The target was a DUF1642 domain-containing protein from Halanaerobiales.

Target sequence: MKAKVNLEDVIEAITLSMREVKYYYSKKTGAIFMITDYELMEAEGDPDINKFPEWQQENIKAAIDILSTFDYIKLPEDYEIDDYEIMESFCYSIEDNNLRNIMCKAIQGRGAFSRFKDKIYQYDIADEWYDYQDQKYREIAIEWCEKHEIEYVDNKH

Starting binder sequence: MEKSPRLKRLERIRDQAAQLIPELEEYMAENPDTDGEAADDADATYNKLIDVFNAAVAKIEERLS

This is the structural model for those sequences.
Amino acid sequence: MKAKVNLEDVIEAITLSMREVKYYYSKKTGAIFMITDYELMEAEGDPDINKFPEWQQENIKAAIDILSTFDYIKLPEDYEIDDYEIMESFCYSIEDNNLRNIMCKAIQGRGAFSRFKDKIYQYDIADEWYDYQDQKYREIAIEWCEKHEIEYVDNKH
Amino acid sequence: MEKSPRLKRLERIRDQAAQLIPELEEYMAENPDTDGEAADDADATYNKLIDVFNAAVAKIEERLS
Repeated sequence: MKAKVNLEDVIEAITLSMREVKYYYSKKTGAIFMITDYELMEAEGDPDINKFPEWQQENIKAAIDILSTFDYIKLPEDYEIDDYEIMESFCYSIEDNNLRNIMCKAIQGRGAFSRFKDKIYQYDIADEWYDYQDQKYREIAIEWCEKHEIEYVDNKH
Repeated sequence: MEKSPRLKRLERIRDQAAQLIPELEEYMAENPDTDGEAADDADATYNKLIDVFNAAVAKIEERLS
């Protein structure tokens, strides 16, 4: 029996995803742990926990537990989140034909993300973009929960 | 006053992003003519790190308000 997870915590982990970190859900408690690649590497090496700063010791202990048990499920890693596809689908979703053409062109070629960012502020659609991105990250979080048969609490409105 | 696990996690994320942003800025400044997949990757990573940093800061401020 897997503990329920807070859906907002899953969405937060996806929103704050970076290459150098991994997120793990505990089947026992429903808690989510953020563990760096460095901390996982140290945990593999039978570490002396006391050599780490106090704030990091909890994470090393968690990493050891993650590596030595089947009590955890990994959340989507950064590379599994297709931010370009999200950006592209946002551009195609724009109802105004002229703006849609501008935005779809902006994401072609080198520097797509930087140019997209400039345009969303230039045309005052940044709020729309971040709302769209948040909704897509929520969809990814729900899909992850369903894939792993994890029940979730959704306190968002 | 012991910080919650969520607040500790947000602070770590903010600090990780803050550390990586200037390193990536330096990389891109030193490699302005990089093209292909490496250039696309650097652009995507940089913009993601900025978003992550800003989101973490905002969530920390929301928690403390």

All structures and outcomes here were computed predictions, and none was checked by experiment.

## Step 1: D40V

D40V replaced Asp40 in the binder's second helix, which only grazed the target's Gly109, Arg110 and Gly111. Relative to the starting design, it made the predicted interaction far weaker, and the change was dropped. The variant could not be placed reliably on the target. Such light contacts hardly explain the loss, though valine is a mediocre helix former and removed a negative charge near Arg110.

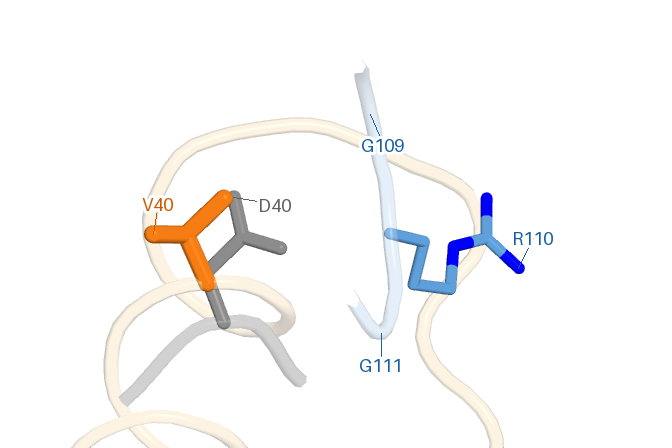
D40V beside target Gly109, Arg110 and Gly111, with the old side chain gray, the new one orange and target residues blue. Dashes in these pictures mark polar contacts in a single prediction; the description keeps to bonds found in a majority of the models.

## Step 2: K59M

Late in the second helix, K59M swapped out a lysine that rested against target Glu12. The result was predicted to be a better binder than the starting design and became the current lead. Met59 kept the Glu12 contact and also reached target Leu16, while binder Arg6 added packing against Glu12. The lysine had formed no salt bridge, so a flexible nonpolar chain probably made better use of the spot.

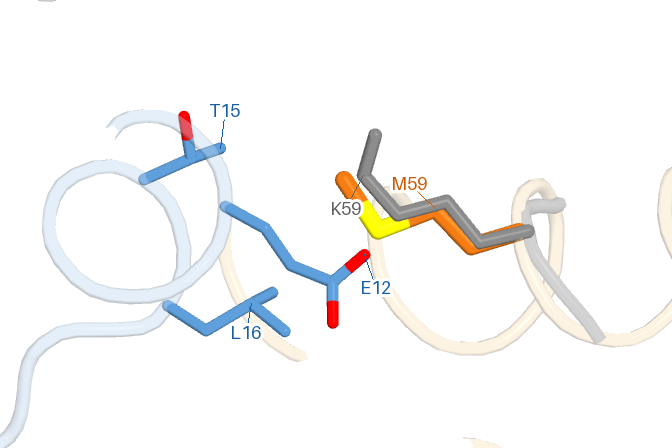
K59M with target Glu12, Thr15 and Leu16.

## Step 3: V52Y

Binder Val52, in the second helix, sat against target Leu16 and Met18. What V52Y did, basically, was cut predicted binding sharply, so valine stayed. No trustworthy bound arrangement emerged. Most likely the tyrosine ring was too large for a nonpolar patch that suited a compact side chain.

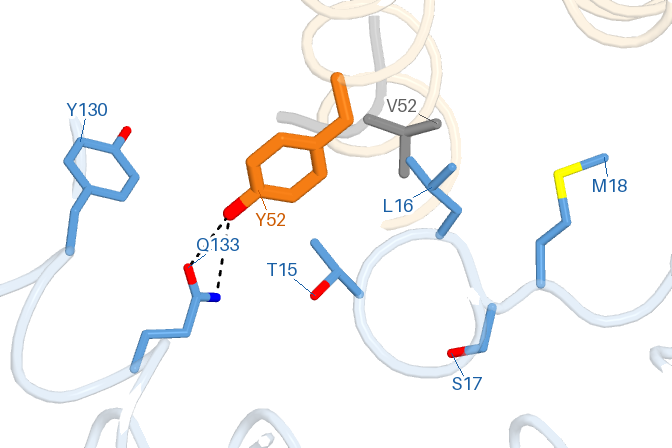
V52Y among target residues including Leu16, Met18 and Tyr130.

## Step 4: K48H

K48H changed a second-helix lysine that hydrogen-bonded to target Ser17 and Tyr137 and formed a salt bridge with Asp83. The variant's modelled interaction lost a great deal of strength against the current lead, and it was discarded. Its position on the target was uncertain. Histidine is shorter and mostly uncharged at neutral pH, so it presumably supplied neither the reach nor the charge of lysine.

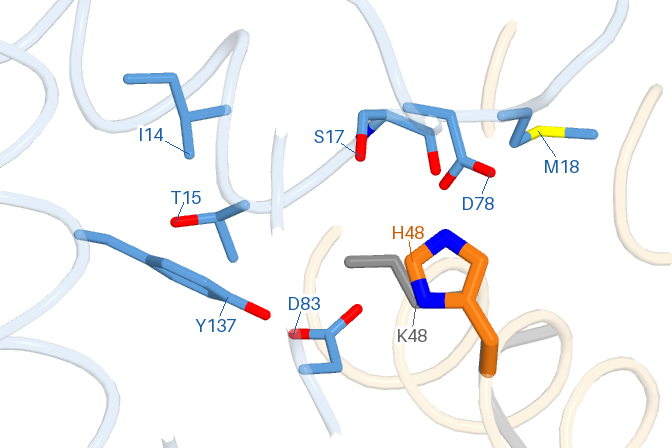
K48H laid onto the earlier design's pose, near target Ser17, Asp78, Asp83 and Tyr137.

## Step 5: L10Y

In the first helix, L10Y replaced a leucine lying against target Glu12. It made the predicted interaction neither stronger nor weaker than the current lead's and was not kept. Tyr10 hydrogen-bonded to Glu12 and touched both it and target Leu16, while binder Arg6 traded its Glu12 packing for a salt bridge to target Asp9. The ring evidently fitted, but the extra contacts brought no net benefit.

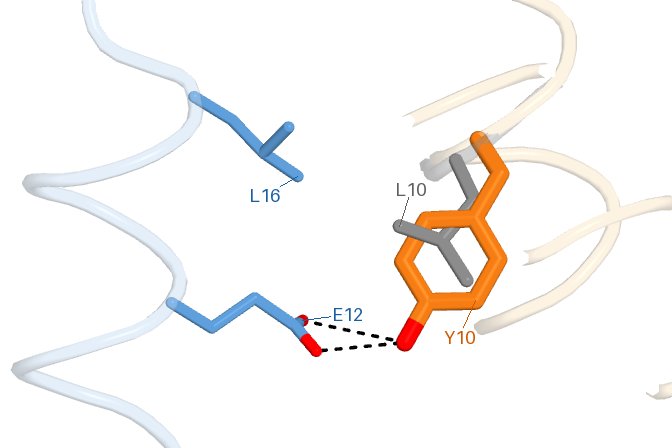
L10Y with target Glu12 and Leu16.

## Step 6: D43Y

D43Y altered a second-helix aspartate that touched target Gly111 and hydrogen-bonded to the backbone of Phe113 and Ser114, as well as to the Ser114 side chain. Against the current lead, it was predicted to give a far poorer binder, and Asp43 stayed. There was no dependable complex to inspect. A small carboxylate suits the exposed backbone NH groups at the start of a target helix, and tyrosine probably could not reproduce that fit.

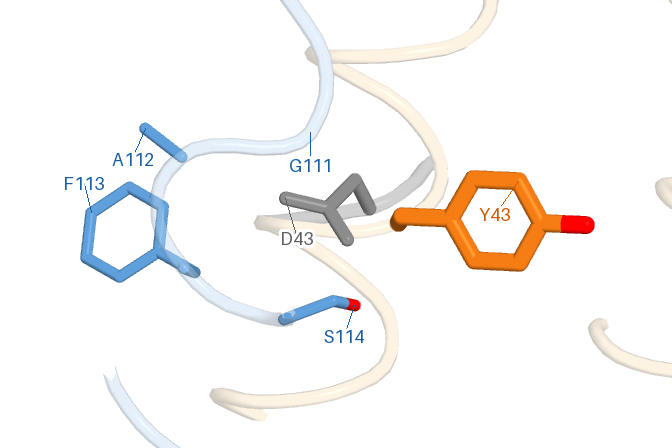
D43Y laid onto the earlier design's pose, beside target Gly111 through Ser114.

## Step 7: A44R

Next door, A44R lengthened an alanine that leaned on target Phe113. It boosted predicted binding and joined K59M in the current lead. Arg44 still contacted Phe113. Binder Asp43 gained a hydrogen bond to the target's Ala112 backbone and binder Thr45 met target Arg19, although binder Leu10 and Asn47 each lost a contact. Arginine may have covered the ring better while bringing positive charge toward target Asp78.

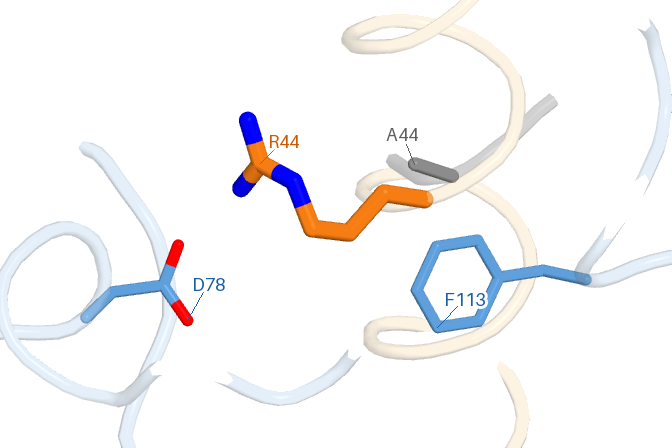
A44R with target Asp78 and Phe113.

## Step 8: A55S

A55S added a hydroxyl to a second-helix alanine that just brushed target Leu16. The computed interaction kept roughly the strength of the current lead, which went forward unaltered. Ser55 brushed Leu16 just as lightly, and binder Gln16 picked up target Val21. Either small residue seemed acceptable at this marginal contact.

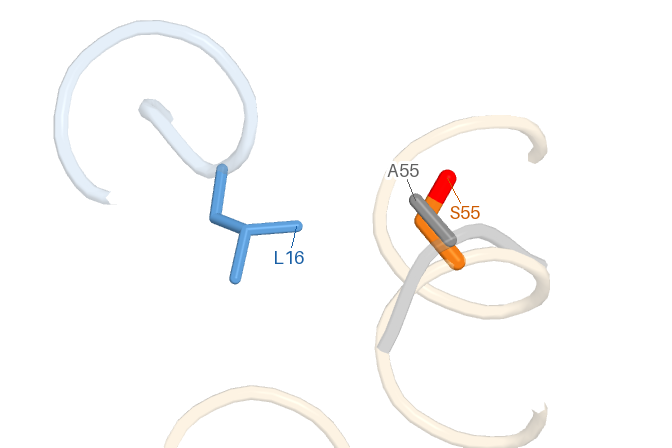
A55S beside target Leu16.

## Step 9: I13A

I13A trimmed a first-helix isoleucine that contacted target Leu16, Met18, Tyr23 and Met34. Relative to the current lead, it made the predicted interaction stronger, and it was carried forward with K59M and A44R.

Ala13 touched only Leu16, but its binder neighbors gained packing: Arg9 on target Ile32, Leu10 on Glu12 and Gln16 on Val21. Removing bulk may have let the helix settle more comfortably. A side chain with many contacts can still be a poor fit.

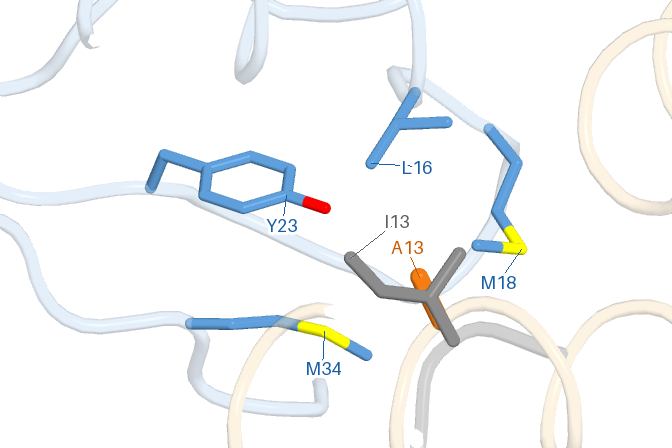
I13A with target Leu16, Met18, Tyr23 and Met34.

## Step 10: K48R

By now binder Lys48 hydrogen-bonded to the backbone of target Ser17 and paired with Asp78. K48R was predicted to leave the binder about as good as the current lead, so lysine remained. Arg48 formed salt bridges with target Asp78 and Asp83 and lay against Ile81. Unlike histidine, it preserved a long, positive side chain, which was probably what this acidic patch needed.

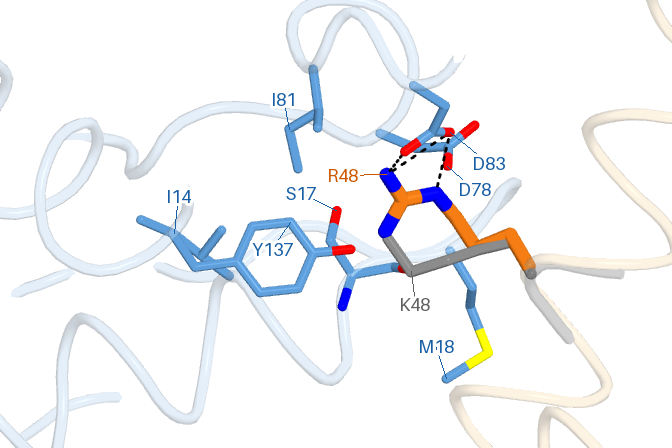
K48R among target residues including Ser17, Asp78, Ile81 and Asp83.

## Step 11: K48L

K48L put leucine in place of that same lysine, the partner of target Ser17 and Asp78. It reduced predicted binding drastically and was rejected. The variant had no convincing placement. Leucine can form neither a salt bridge nor a side-chain hydrogen bond, which suggested that lysine's hydrocarbon stem alone was not enough.

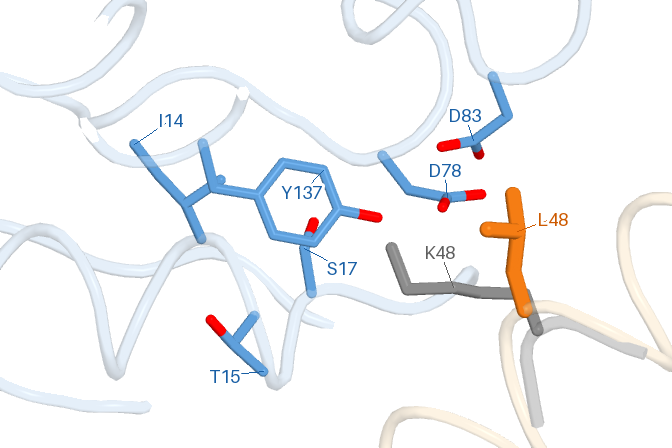
K48L laid onto the earlier design's pose, near target Ser17, Asp78 and Asp83.

## Step 12: D40P

D40P returned to binder Asp40, now in only glancing contact with target Arg110. The modelled interaction lost strength against the current lead, and aspartate stayed. Pro40 made no consistent target contact. Binder Asp33 gained a salt bridge to Arg110, but binder Pro32 lost its backbone bond to it, and Lys48 let go of target Asp78.

Proline and valine may both have disturbed the early part of the second helix and the preceding loop. The contacts did not explain why valine cost more.

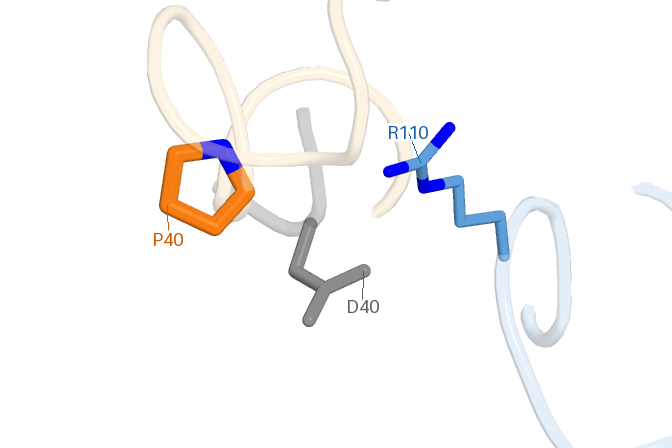
D40P beside target Arg110.

## Step 13: T34A

In the loop between the binder's helices, T34A changed a threonine whose backbone hydrogen-bonded to target Arg110. The predicted interaction came out neither stronger nor weaker than the current lead's, and the change was left behind. Ala34 made the same bond. Since that contact used the main chain, the side chain probably mattered little.

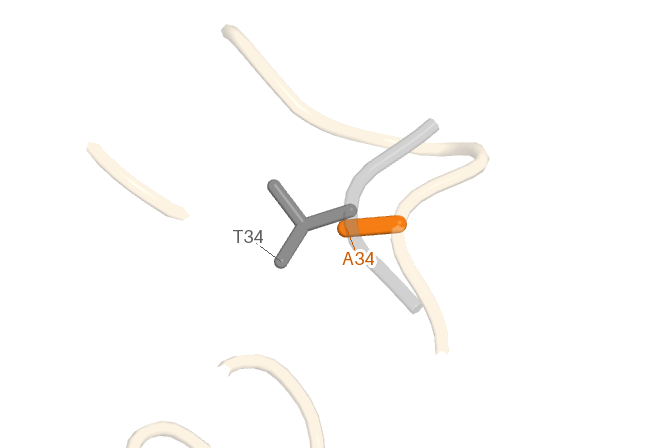
T34A, with no target residue close enough to be drawn.

## Step 14: A56R

A56R replaced a second-helix alanine that scarcely reached target Leu16. The prediction was a much poorer binder than the current lead, so Ala56 stayed. Arg56 found no steady partner. Despite new salt bridges elsewhere, binder Val52, Thr45 and Arg9 lost their packing on target Met18, Arg19 and Met34, respectively. The long side chain may have nudged the binder out of its seat.

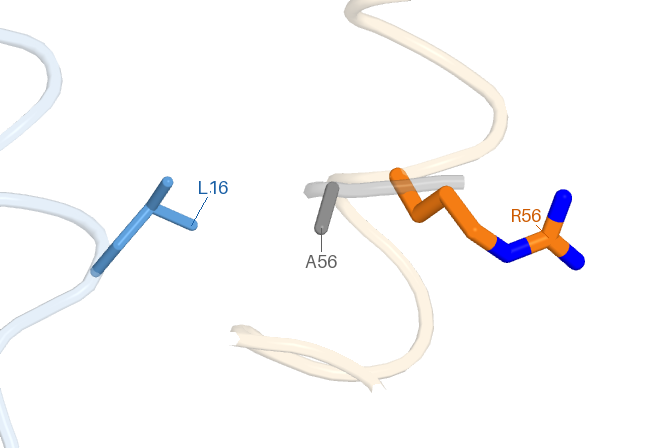
A56R beside target Leu16.

## Step 15: L24Y

L24Y changed a first-helix leucine at the fringe of target Arg19. It basically left predicted binding as it was and was not adopted. Tyr24 hydrogen-bonded to Arg19, but binder Glu23 came close to the like-charged target Glu20, and Lys48 lost its bridge to target Asp78. These effects may have cancelled out.

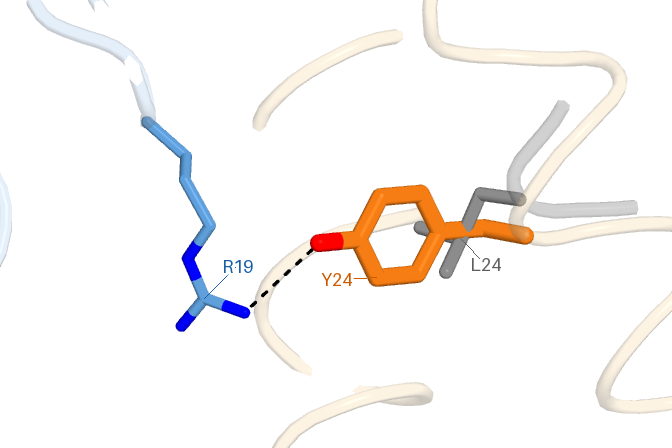
L24Y beside target Arg19.

## Step 16: A56Q

A56Q put glutamine at binder Ala56, again at the edge of target Leu16. The computed interaction fell far below the current lead's in strength, and the change was dropped. Gln56 held no lasting target contact. Binder Thr45 and Val52 again lost target Arg19 and Met18, and Met59 lost target Glu12. With a neutral and a charged replacement behaving alike, size was the likelier problem.

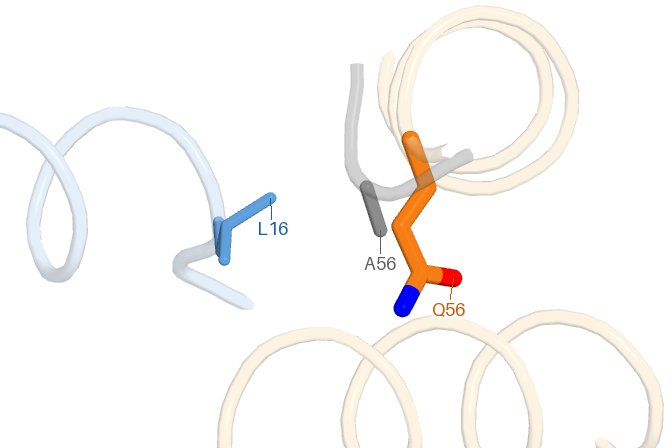
A56Q beside target Leu16.

## Step 17: K48A

K48A cut the lysine linking target Ser17 and Asp78 back to a methyl group. Relative to the current lead, it made the predicted interaction much weaker, so Lys48 was retained. No reliable binding mode was found. Alanine was unlikely to clash, so the result pointed to missing charge and reach, consistent with the histidine, leucine and arginine variants.

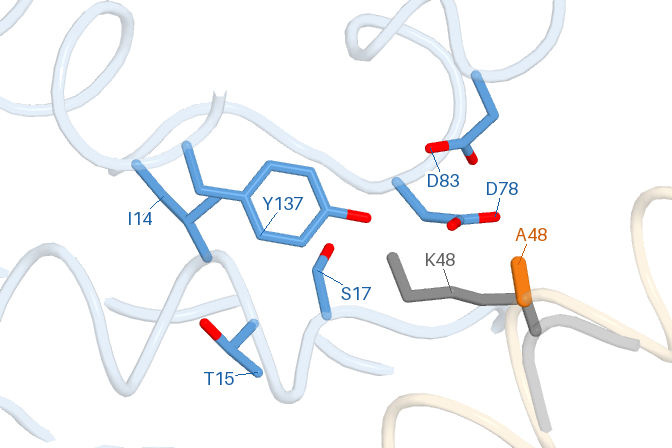
K48A laid onto the earlier design's pose, near target Ser17, Asp78 and Asp83.

## Step 18: R9L

R9L replaced a first-helix arginine that formed a salt bridge with target Glu12, hydrogen-bonded to the Ile32 backbone and lay across Tyr23, Ile32 and Met34. It was predicted to leave the binder on a par with the current lead and was not kept. Leu9 preserved the packing without the polar bonds. Nonpolar contact may have been this position's main contribution, though a new bridge from binder Arg6 to target Asp9 could have compensated.

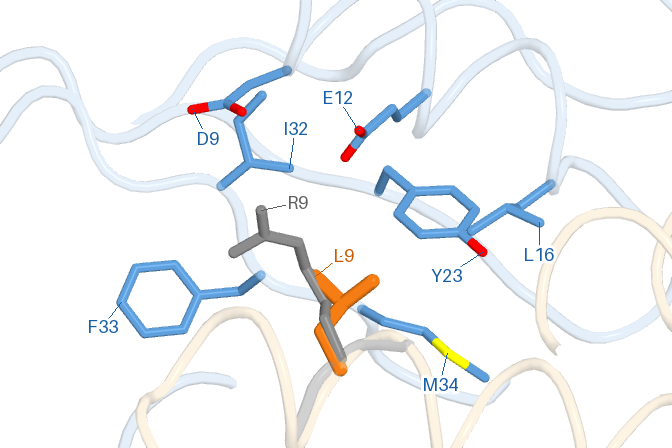
R9L among target residues including Glu12, Tyr23, Ile32 and Met34.

## Step 19: V52I

V52I slightly enlarged the binder valine resting on target Leu16 and Met18. It left predicted binding essentially where it was, and the current lead stood. Ile52 touched the same residues, while binder Ala13 reached target Met34 and Lys48 paired with target Asp83. The site apparently had room for one more carbon, though not for tyrosine's ring.

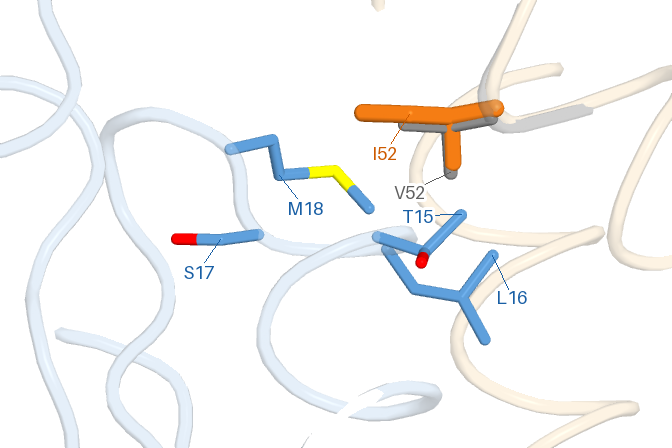
V52I with target Thr15, Leu16, Ser17 and Met18.

## The final design and what the target favored

The best design overall was K59M+A44R+I13A. It was predicted to bind far better than the starting design, with a confidently modelled interface.

Final binder sequence: MEKSPRLKRLERARDQAAQLIPELEEYMAENPDTDGEAADDADRTYNKLIDVFNAAVAMIEERLS

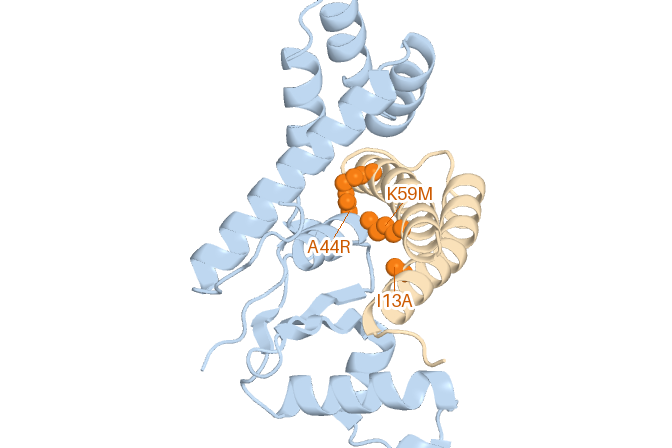
The whole final complex, with the target pale blue, the binder pale orange and side chains that differ from the start as orange spheres.

The predictions favored a second helix carrying specific polar anchors. Position 43 suited aspartate, bonded to the target backbone from Ala112 to Ser114. Position 48 needed lysine or arginine facing target Asp78 and Asp83, although its exact partners shifted. Arginine was preferred to alanine at 44, and in the final model it lay on target Phe113 and bridged to both aspartates.

Around target Leu16 and Met18, the predictions rewarded nonpolar side chains of suitable size: valine or isoleucine at binder position 52, methionine at 59, and alanine at 13 and 56. Positions 9, 10, 24, 34 and 55 each tolerated the one alternative tried.

The changes to avoid, by these predictions, were tyrosine at 43 or 52, an uncharged residue at 48, a long side chain at 56, and valine or proline at 40. Positions 40 and 56 hardly touched the target, so sparse contact was no guarantee that a residue was free to change.